A tryptophan sits on a strand of the antitoxin YwqK from Corallococcus, and the starting design, a 118-residue nanobody, gathers several side chains around it. All structures and outcomes here come from a structural model, so they are plausible predictions that no experiment has checked.

Target: MRLKTYDDLTWEAEQVFLHDVPFTGSIYVESSSGVPIEETFYVDGLRQGPERTWHESGLLAEEVFYWRNRWHGTSRAWLADGTMIEDCVYLHGVCVVERRWSHSGQLKKDWRSSPDDPAFDLIARIREADGDGPPIDW

Starting nanobody: EVQLVESGGGLVQPGRSLTLSCAASGFISFAGVMGWYRQAPGKQRELVAAIISIITNYADSVKGRFTISRDNAKNSIYLQMNSLRPEDTALYYCARETNPGDTGNLVWGQGTQVTVSS

Here is the predicted structure of the unmutated complex.
């Protein structure tokens, strides 16, 4: 369900509700002229699946993926001319791949986690608490 | 790196209005929670208003008087403050999640002073 009217939305304890029921669907926001601004996907009131924002031109500005309110999957960002400035991968809120470019296209960060990173102990604890989420190939 | 810059504070008489602005420098996602906090002298910093997408939440003390809003084209959020009272006097901060989904860590602006006195 793509929601375009917002009068009965509430937010409490990090969950979004529609008519006092945890919301499942997407919240889609347009400018007054009908240009897309933002779309966020929810399951049981939690951010889950993609979130997208757009430049005024209609080109994609950002795309991130969630599992239960945490970034989980790719996180990408582009300038208005389509130049990519961010391409990252998160596992349960923890960054494991980070690539960033300057606005002129110069590579500024190129990092990838290793199997020995102690961050994987944290990831395992979050998976135990929140569930595995979709598998992420990185 | 994202920086948040607040503006619009000042000295006003009780009952008047102010609009605070918070502009983000650099590119930021609109996905995360953003909000306004305030800290009066000798008191703890407290939440005033928060926004996620177009959903808003307010402290009880400001409901009906303050309105948070977002302008994605200007990469900015605003706080419209109506019917100001002396107890609204504080340093007002803009904040956002440092990592969307991690509510324990926020990026803060430097703050803008609001003083309400006759």
């Amino acid at each position: 369900m793509r929601l375009k009217t917002y009068d009965d939305l509430t937010w409490e304890a990090e969950q979004v509700f529609l008519h006092d029921v945890p919301f499942t669907g997407s919240i889609y926001v347009e400018s007054s002229s009908g240009v897309p601004i933002e779309e966020t996907f929810y399951v049981d009131g939690l951010r889950q699946g993609p979130e997208r924002t757009w430049h005024e031109s209609g080109l994609l500005a950002e795309e991130v993926f969630y599992w239960r309110n945490r970034w989980h999957g790719t996180s990408r960002a582009w300038l208005a001319d389509g130049t990519m400035i961010e391409d990252c991968v998160y596992l349960h809120g923890v960054c494991v791949v980070e690539r960033r470019w300057s606005h002129s296209g110069q590579l500024k960060k190129d990092w990838r986690s290793s199997p020995d990173d102690p961050a994987f102990d944290l990831i395992a604890r979050i998976r135990e608490a929140d569930g595995d989420g979709p598998p992420i190939d990185w | 790196e994202v920086q948040l810059v607040e503006s619009g504070g000042g000295l006003v008489q009780p009952g008047r209005s102010l609009t605070l602005s918070c502009a983000a420098s650099g590119f930021i996602s609109f996905a995360g929670v953003m909000g306004w906090y305030r800290q009066a002298p000798g008191k703890q910093r407290e939440l005033v208003a928060a926004i996620i997408s177009i959903i808003t939440n307010y402290a009880d003390s400001v409901k009906g008087r303050f309105t948070i809003s977002r302008d994605n084209a200007k990469n900015s959020i605003y706080l419209q403050m109506n019917s100001l009272r002396p107890e609204d006097t504080a340093l007002y901060y803009c904040a956002r999640e440092t990592n969307p989904g991690d509510t324990g860590n926020l990026v803060w602006g430097q703050g803008t002073q609001v003083t309400v006195s006759s």

Numbering is sequential along each chain and follows no antibody scheme. Every mutation is in the nanobody, and each mutant is compared with its parent, the best design so far.

## Ala50Phe

Q: Ala50 in CDR2 rests against the target's Trp11. True or false: the Ala50Phe mutant is predicted to bind less tightly than the parent.

A: True. The model finds no reliable way to dock it. A phenyl ring probably needs more room than the methyl group occupies beside the tryptophan.

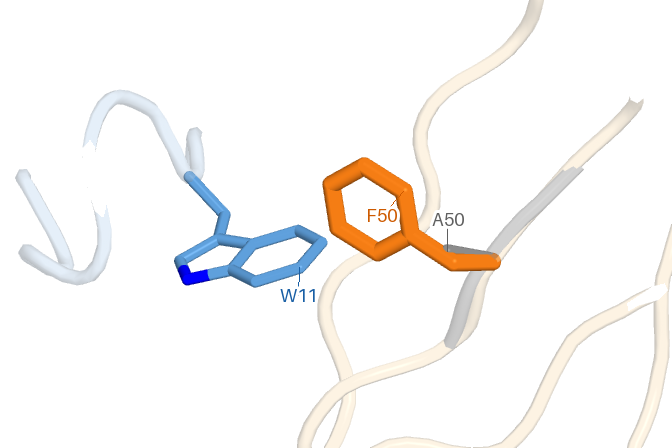
Ala50Phe overlaid on the parent's pose beside target Trp11, with the old side chain gray, the new one orange and the target blue. Each close-up shows one of several predicted models, with close polar atoms joined by dashes; only those that persist from model to model count as bonds in the text.

## Phe27Leu, Ile28His and Ile55Tyr

Q: In CDR1, Phe27 lies on target Glu62 and Ala77, and Ile28 grazes that glutamate. In CDR2, Ile55 contacts target Leu9, Thr10, Trp11 and Val16. Is predicted binding preserved, improved or reduced following Phe27Leu, Ile28His and Ile55Tyr?

A: Reduced, and no convincing complex emerges. Tyrosine may be too bulky for that largely nonpolar patch, though any of the three could be responsible.

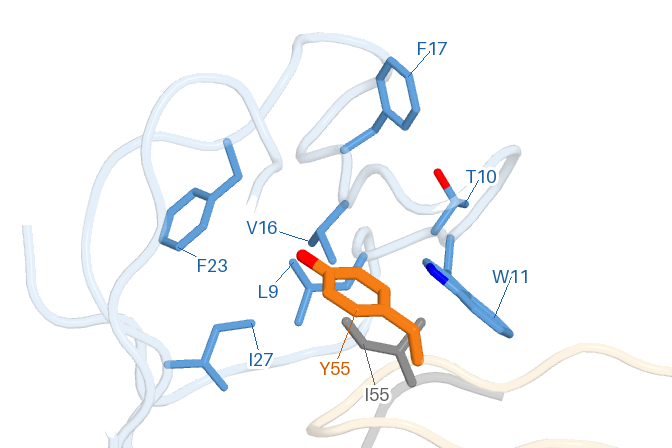
Ile55Tyr overlaid on the parent's pose near target Leu9, Trp11 and Val16.

## Ser29Asp

Q: Ser29 in CDR1 hydrogen-bonds to target Glu62 through both backbone and side chain. True or false: in the model, Ser29Asp would favor binding.

A: False; it would disfavor binding, and the placement becomes uncertain. Swapping a hydroxyl donor for a carboxylate likely turns attraction to the glutamate into repulsion.

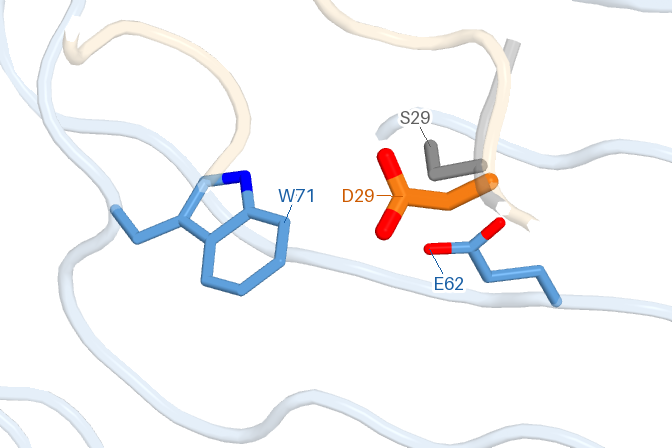
Ser29Asp overlaid on the parent's pose near target Glu62 and Trp71.

## Gly32Phe and Ile54Ala

Q: Gly32 in CDR1 brushes target Arg47 and Tyr66, while Ile54 in CDR2 leans on target Tyr6 and Val29. Do Gly32Phe and Ile54Ala together favor or disfavor binding?

A: They are predicted to disfavor it, leaving no dependable pose. Crowding at position 32 or lost hydrophobic contact at 54 could each explain this.

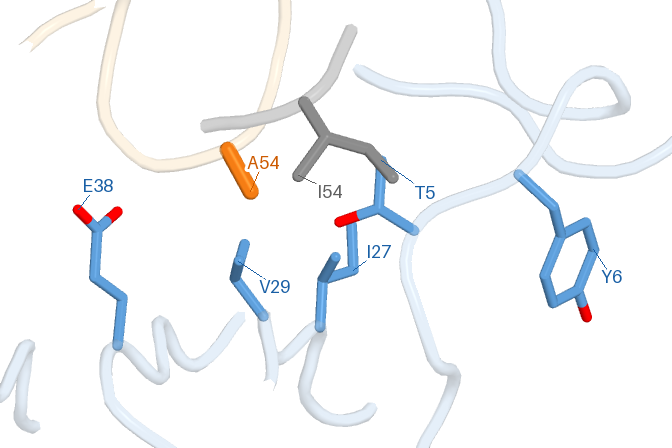
Ile54Ala with target Tyr6, Ile27 and Val29.

## Phe30Val, Ile54Asp and Ile55Met

Q: Phe30 in CDR1 skims target Glu38, Glu51, Thr53 and Glu62, while Ile54 and Ile55 cover the patch around target Tyr6 and Leu9. Which direction does predicted binding move with Phe30Val, Ile54Asp and Ile55Met?

A: Downward, with no trustworthy docking. Burying aspartate's charge against nonpolar groups is a plausible cost, but its effect is not isolated.

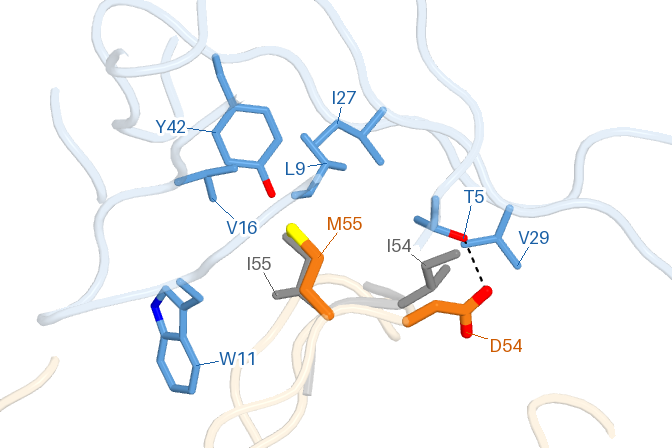
Ile55Met and Ile54Asp with target Leu9, Trp11, Val16 and Val29.

## Ile52Asn and Asn99Gly

Q: Ile52 in CDR2 presses on target Trp11 and Arg47, and Asn99 in CDR3 hydrogen-bonds to the backbone of target Gly93. True or false: Ile52Asn with Asn99Gly is expected to weaken binding.

A: True. The model cannot settle on a complex. A polar amide may suit the tryptophan poorly, and glycine has no side chain to offer a hydrogen bond.

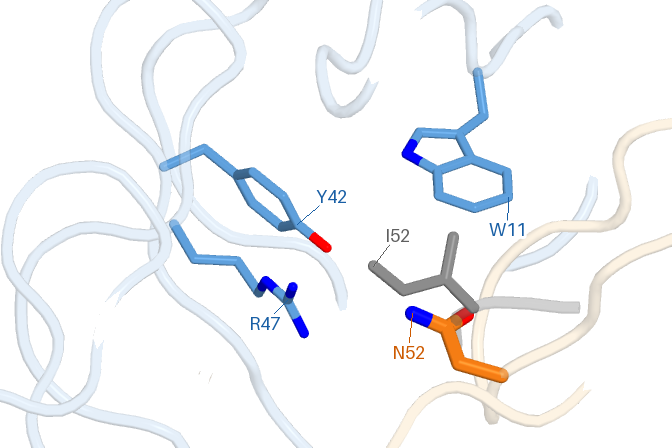
Ile52Asn with target Trp11, Tyr42 and Arg47.

## Val33Leu and Glu97Thr

Q: Val33 in CDR1 touches target Trp11, and Glu97 in CDR3 forms a salt bridge with target Arg47. Is modelled binding preserved, improved or reduced following Val33Leu and Glu97Thr?

A: Reduced, with the pose in doubt. Threonine cannot keep the charge pairing, and the longer leucine may crowd the tryptophan.

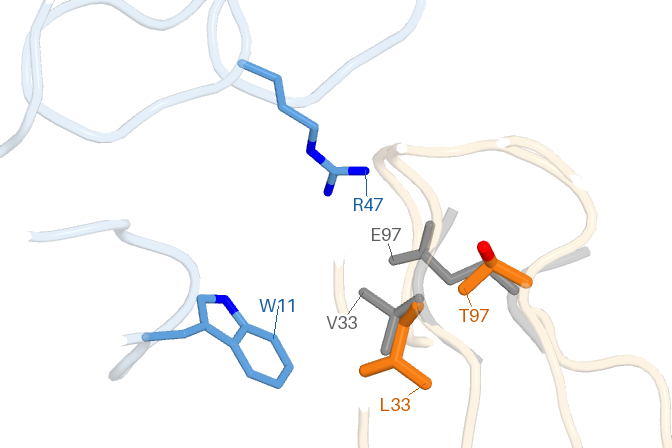
Val33Leu and Glu97Thr overlaid on the parent's pose near target Trp11 and Arg47.

## Thr103Pro

Q: Thr103 in CDR3 only just reaches target Glu14. True or false: relative to the parent, Thr103Pro is predicted to favor binding.

A: True, and this mutant becomes the parent. Pro103 settles against target Arg70, although Asn99 loses its bond to target Gly93 and Pro100 leaves target Tyr66. Proline restricts the backbone, so it may steady the loop as well as add contact.

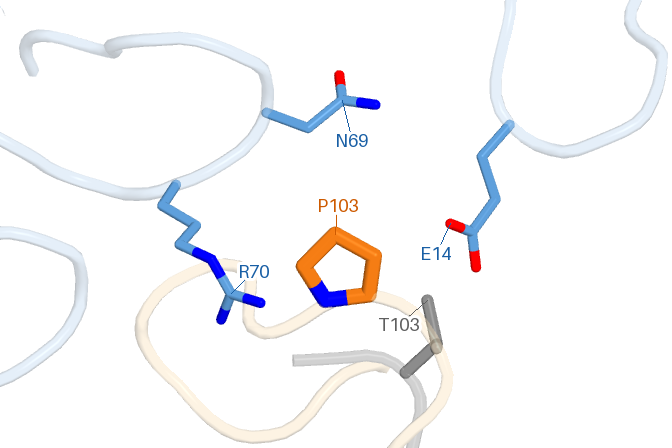
Thr103Pro with target Glu14, Asn69 and Arg70.

## Phe30Ile and Asn57Lys

Q: Phe30 now grazes target Glu51 and Glu62, and Asn57 in CDR2 lies against target Trp11. Do Phe30Ile and Asn57Lys favor or disfavor binding?

A: They favor it in the model, and both are carried forward. Ile30 contacts target Thr53 and makes a backbone hydrogen bond to target Glu62, while Lys57 stays on the tryptophan. The smaller isoleucine may let CDR1 sit closer, though either mutation could supply the gain.

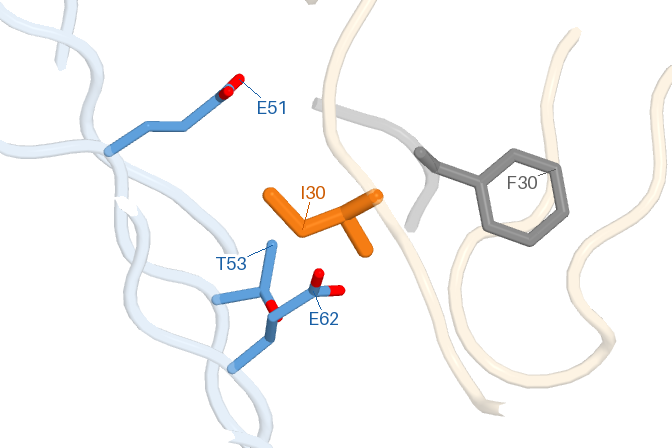
Phe30Ile with target Glu51, Thr53 and Glu62.

## Ala31Ile

Q: Ala31 in CDR1 makes only slight contact with target Glu51. Which direction does computed binding move with Ala31Ile?

A: It stays about flat, so the parent is kept. Ile31 spreads over target Glu51, Thr53 and Glu62, and the contacts do not explain why this brings no gain.

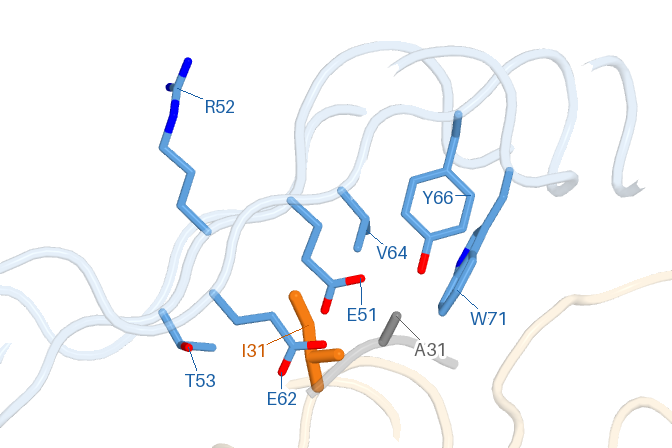
Ala31Ile with target Glu51, Thr53 and Glu62.

## Gly101Tyr

Q: Gly101 in CDR3 brushes target Asn69, Arg70 and Trp71. True or false: the Gly101Tyr mutant is predicted to bind less tightly than the parent.

A: True. The nanobody docks differently, with Tyr101 on target Trp11 and Ile27. The earlier arrangement may depend on glycine's small size or backbone freedom.

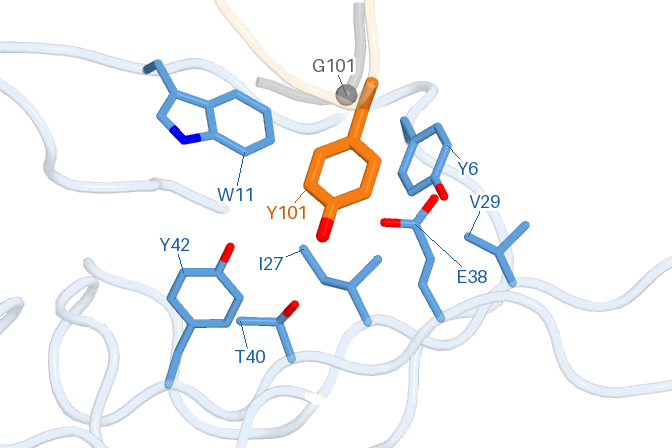
Gly101Tyr near target Trp11 and Ile27, with the parent overlaid on the mutant's pose.

## Ile28Thr, Ala31Ile and Ile52Arg

Q: Ile28 lightly touches target Glu62 and Glu86, Ala31 grazes target Glu51, and Ile52 rests on target Trp11 and Arg47. Is predicted binding preserved, improved or reduced following Ile28Thr, Ala31Ile and Ile52Arg?

A: Greatly reduced. In a different pose, the nanobody's Arg52 forms a salt bridge with target Glu51 and lies on target Glu62 and Trp71. Ile31 moves to target Tyr90 and Cys95, and Thr28 skims target Lys109. Arginine may be drawn toward the acidic residues at the expense of the original fit.

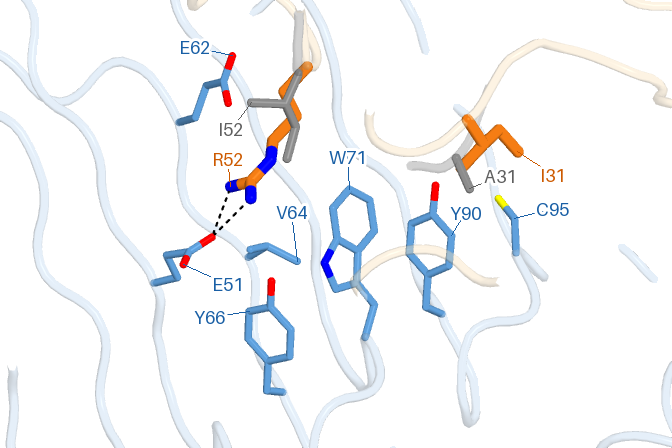
Ile52Arg and Ala31Ile near target Glu51, Trp71 and Tyr90, with the parent overlaid on the mutant's pose.

## Ala31Ile, Ile55Leu and Asn99Gly

Q: Ala31 still grazes target Glu51, Ile55 sits on target Leu9 and Val16, and Asn99 has no consistent partner. True or false: in the model, Ala31Ile, Ile55Leu and Asn99Gly together would favor binding.

A: True, by a large margin, and all three enter the parent. The pose shifts. Ile31 spans target Glu51, Thr53, Glu62, Glu63 and Val64, while Leu55 reaches target Trp11 and Ile27 besides the earlier partners. Ile28 gains contact with target Ala61 and Glu62, and Ser29 hydrogen-bonds to target Thr53.

In exchange, Ile52 and Glu97 lose their hold on target Arg47, and Pro100 its backbone bond to target Trp71. Broader packing probably outweighs these losses. Since Ala31Ile alone changes little, the gain seems to need at least one of its companions.

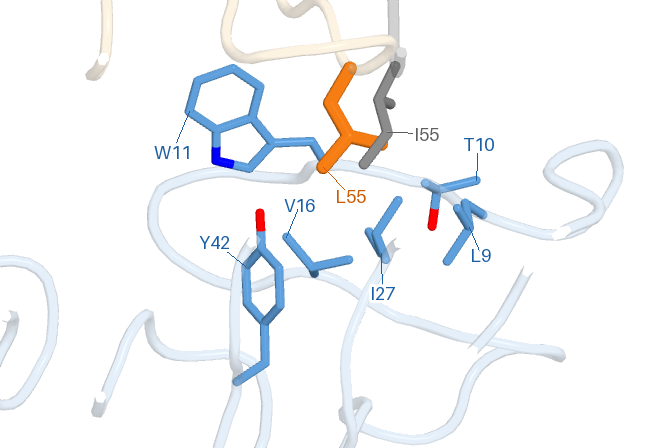
Ile55Leu with target Leu9, Trp11, Val16 and Ile27.

## Ile31Ala, Gly32Ala and Ile52Arg

Q: Ile31 covers the strands around target Thr53, the Gly32 backbone hydrogen-bonds to target Glu51, and Ile52 touches target Trp11. Which direction does predicted binding move with Ile31Ala, Gly32Ala and Ile52Arg?

A: Sharply downward. As the pose shifts, Ala31 keeps only target Glu51, Ala32 has no steady contact, and Ile28 loses its packing, though Pro100 gains target Trp71 and Tyr90. The new arginine lies on target Trp11 and Arg47 and hydrogen-bonds to target Tyr42. Repulsion between the arginines likely compounds the looser CDR1 fit.

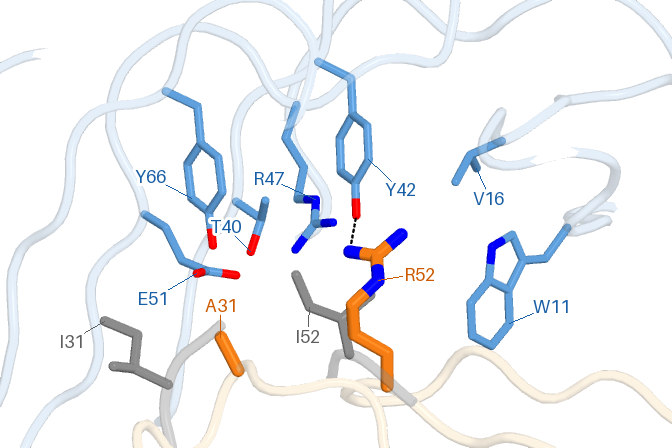
Ile52Arg and Ile31Ala with target Trp11, Tyr42, Arg47 and Glu51.

## Gly99Leu

Q: Gly99 faintly contacts target Asn69 and Arg70. Which way does modelled binding move with Gly99Leu?

A: Downward. Leu99 meets target Arg70 and Ile126, but Ile28 comes away from target Ala61, Glu62 and Ile85. Extra bulk in CDR3 seems to cost packing in CDR1.

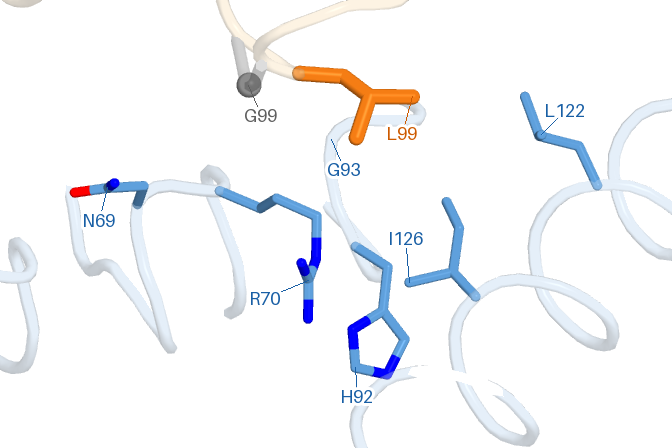
Gly99Leu with target Asn69, Arg70 and Ile126.

## Ile52Gly and Lys57Leu

Q: Ile52 and Lys57 both lie against target Trp11. The lysine also hydrogen-bonds to the backbone of target Ala13 and forms a salt bridge with target Glu14. True or false: Ile52Gly with Lys57Leu is expected to loosen binding.

A: True, and greatly so, with no credible pose. Glycine strips away a hydrophobic contact and leucine cannot make lysine's polar interactions, so both may contribute.

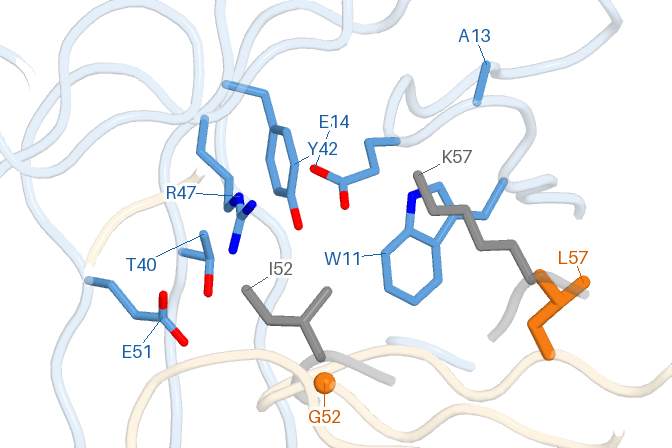
Ile52Gly and Lys57Leu with target Trp11, Ala13 and Glu14.

## Phe27Leu and Arg96Tyr

Q: Phe27 now only brushes target Glu62, and Arg96 in CDR3 lies on target Trp71. Is predicted binding preserved, improved or reduced following Phe27Leu and Arg96Tyr?

A: Roughly preserved, and the parent stays. Each new residue keeps the old contact, although packing lapses between Ile28 and target Ala61 and between Ser29 and target Thr53. Tyrosine's ring can probably stand in for arginine's flat surface.

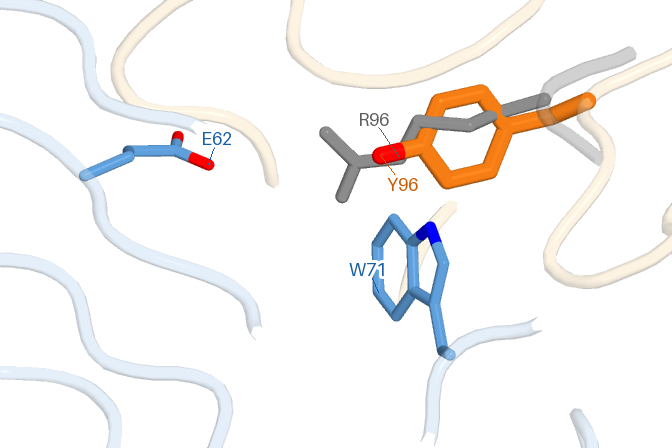
Arg96Tyr with target Glu62 and Trp71.

## Ile31Val, Ile52Thr and Leu55Ile

Q: Ile31 covers target Thr53 and its neighbors, Ile52 meets target Trp11, and Leu55 contacts target Leu9, Trp11, Val16 and Ile27. True or false: Ile31Val, Ile52Thr and Leu55Ile are predicted to favor binding.

A: False; they strongly disfavor it, and the model cannot place the nanobody reliably. Each mutation is modest, but trimming or reshaping three packed side chains may loosen both CDR1 and CDR2.

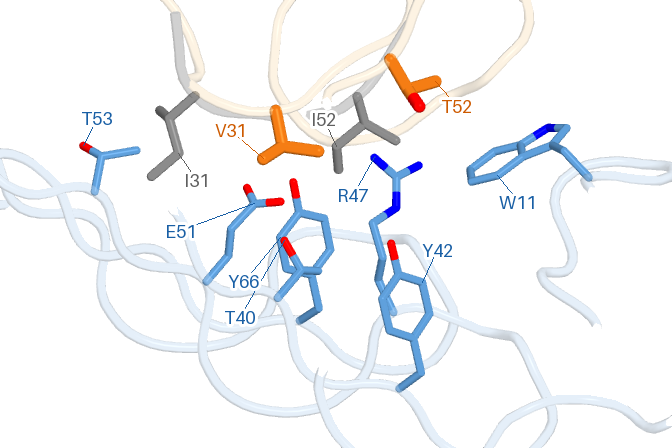
Ile31Val and Ile52Thr with target Trp11, Glu51 and Thr53.

## What the predictions favor

The best design carries Phe30Ile, Ala31Ile, Ile55Leu, Asn57Lys, Asn99Gly and Thr103Pro. It is predicted to bind far better than the starting nanobody, and its interface is modelled with confidence.

Final nanobody: EVQLVESGGGLVQPGRSLTLSCAASGFISIIGVMGWYRQAPGKQRELVAAIISILTKYADSVKGRFTISRDNAKNSIYLQMNSLRPEDTALYYCARETGPGDPGNLVWGQGTQVTVSS

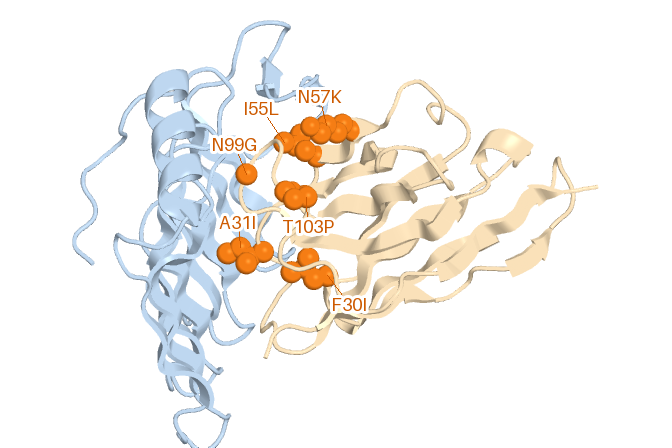
The final complex, with the target pale blue, the nanobody pale orange and the side chains that differ from the start as orange spheres.

Around the target's Trp11 and its nonpolar neighbors, the predictions favor closely fitted aliphatic side chains: the nanobody's Val33, Ala50, Ile52, Ile54 and Leu55. Lys57 suits the rim, touching the tryptophan while pairing with target Glu14.

On the target's acidic strands, they favor packing from Ile28 and Ile31, alongside hydrogen bonds from Ser29 to target Thr53 and Glu62 and from the Gly32 backbone to target Glu51. The nanobody's Ser53 and framework Arg70 engage target Glu38.

In CDR3, they favor glycine at 99 and 101 and proline at 103. Thr98 and Pro100 hydrogen-bond to the target's loop at Trp71 and Arg70 respectively, and position 96 appears to accept arginine or tyrosine.

The predictions argue against large side chains at 50, 99 and 101, and against aspartate at 29. Every mutant that replaces Ile52 or Ile54 also fares worse, always in company with other mutations, so the cautious choice is to avoid making either one smaller, polar or charged.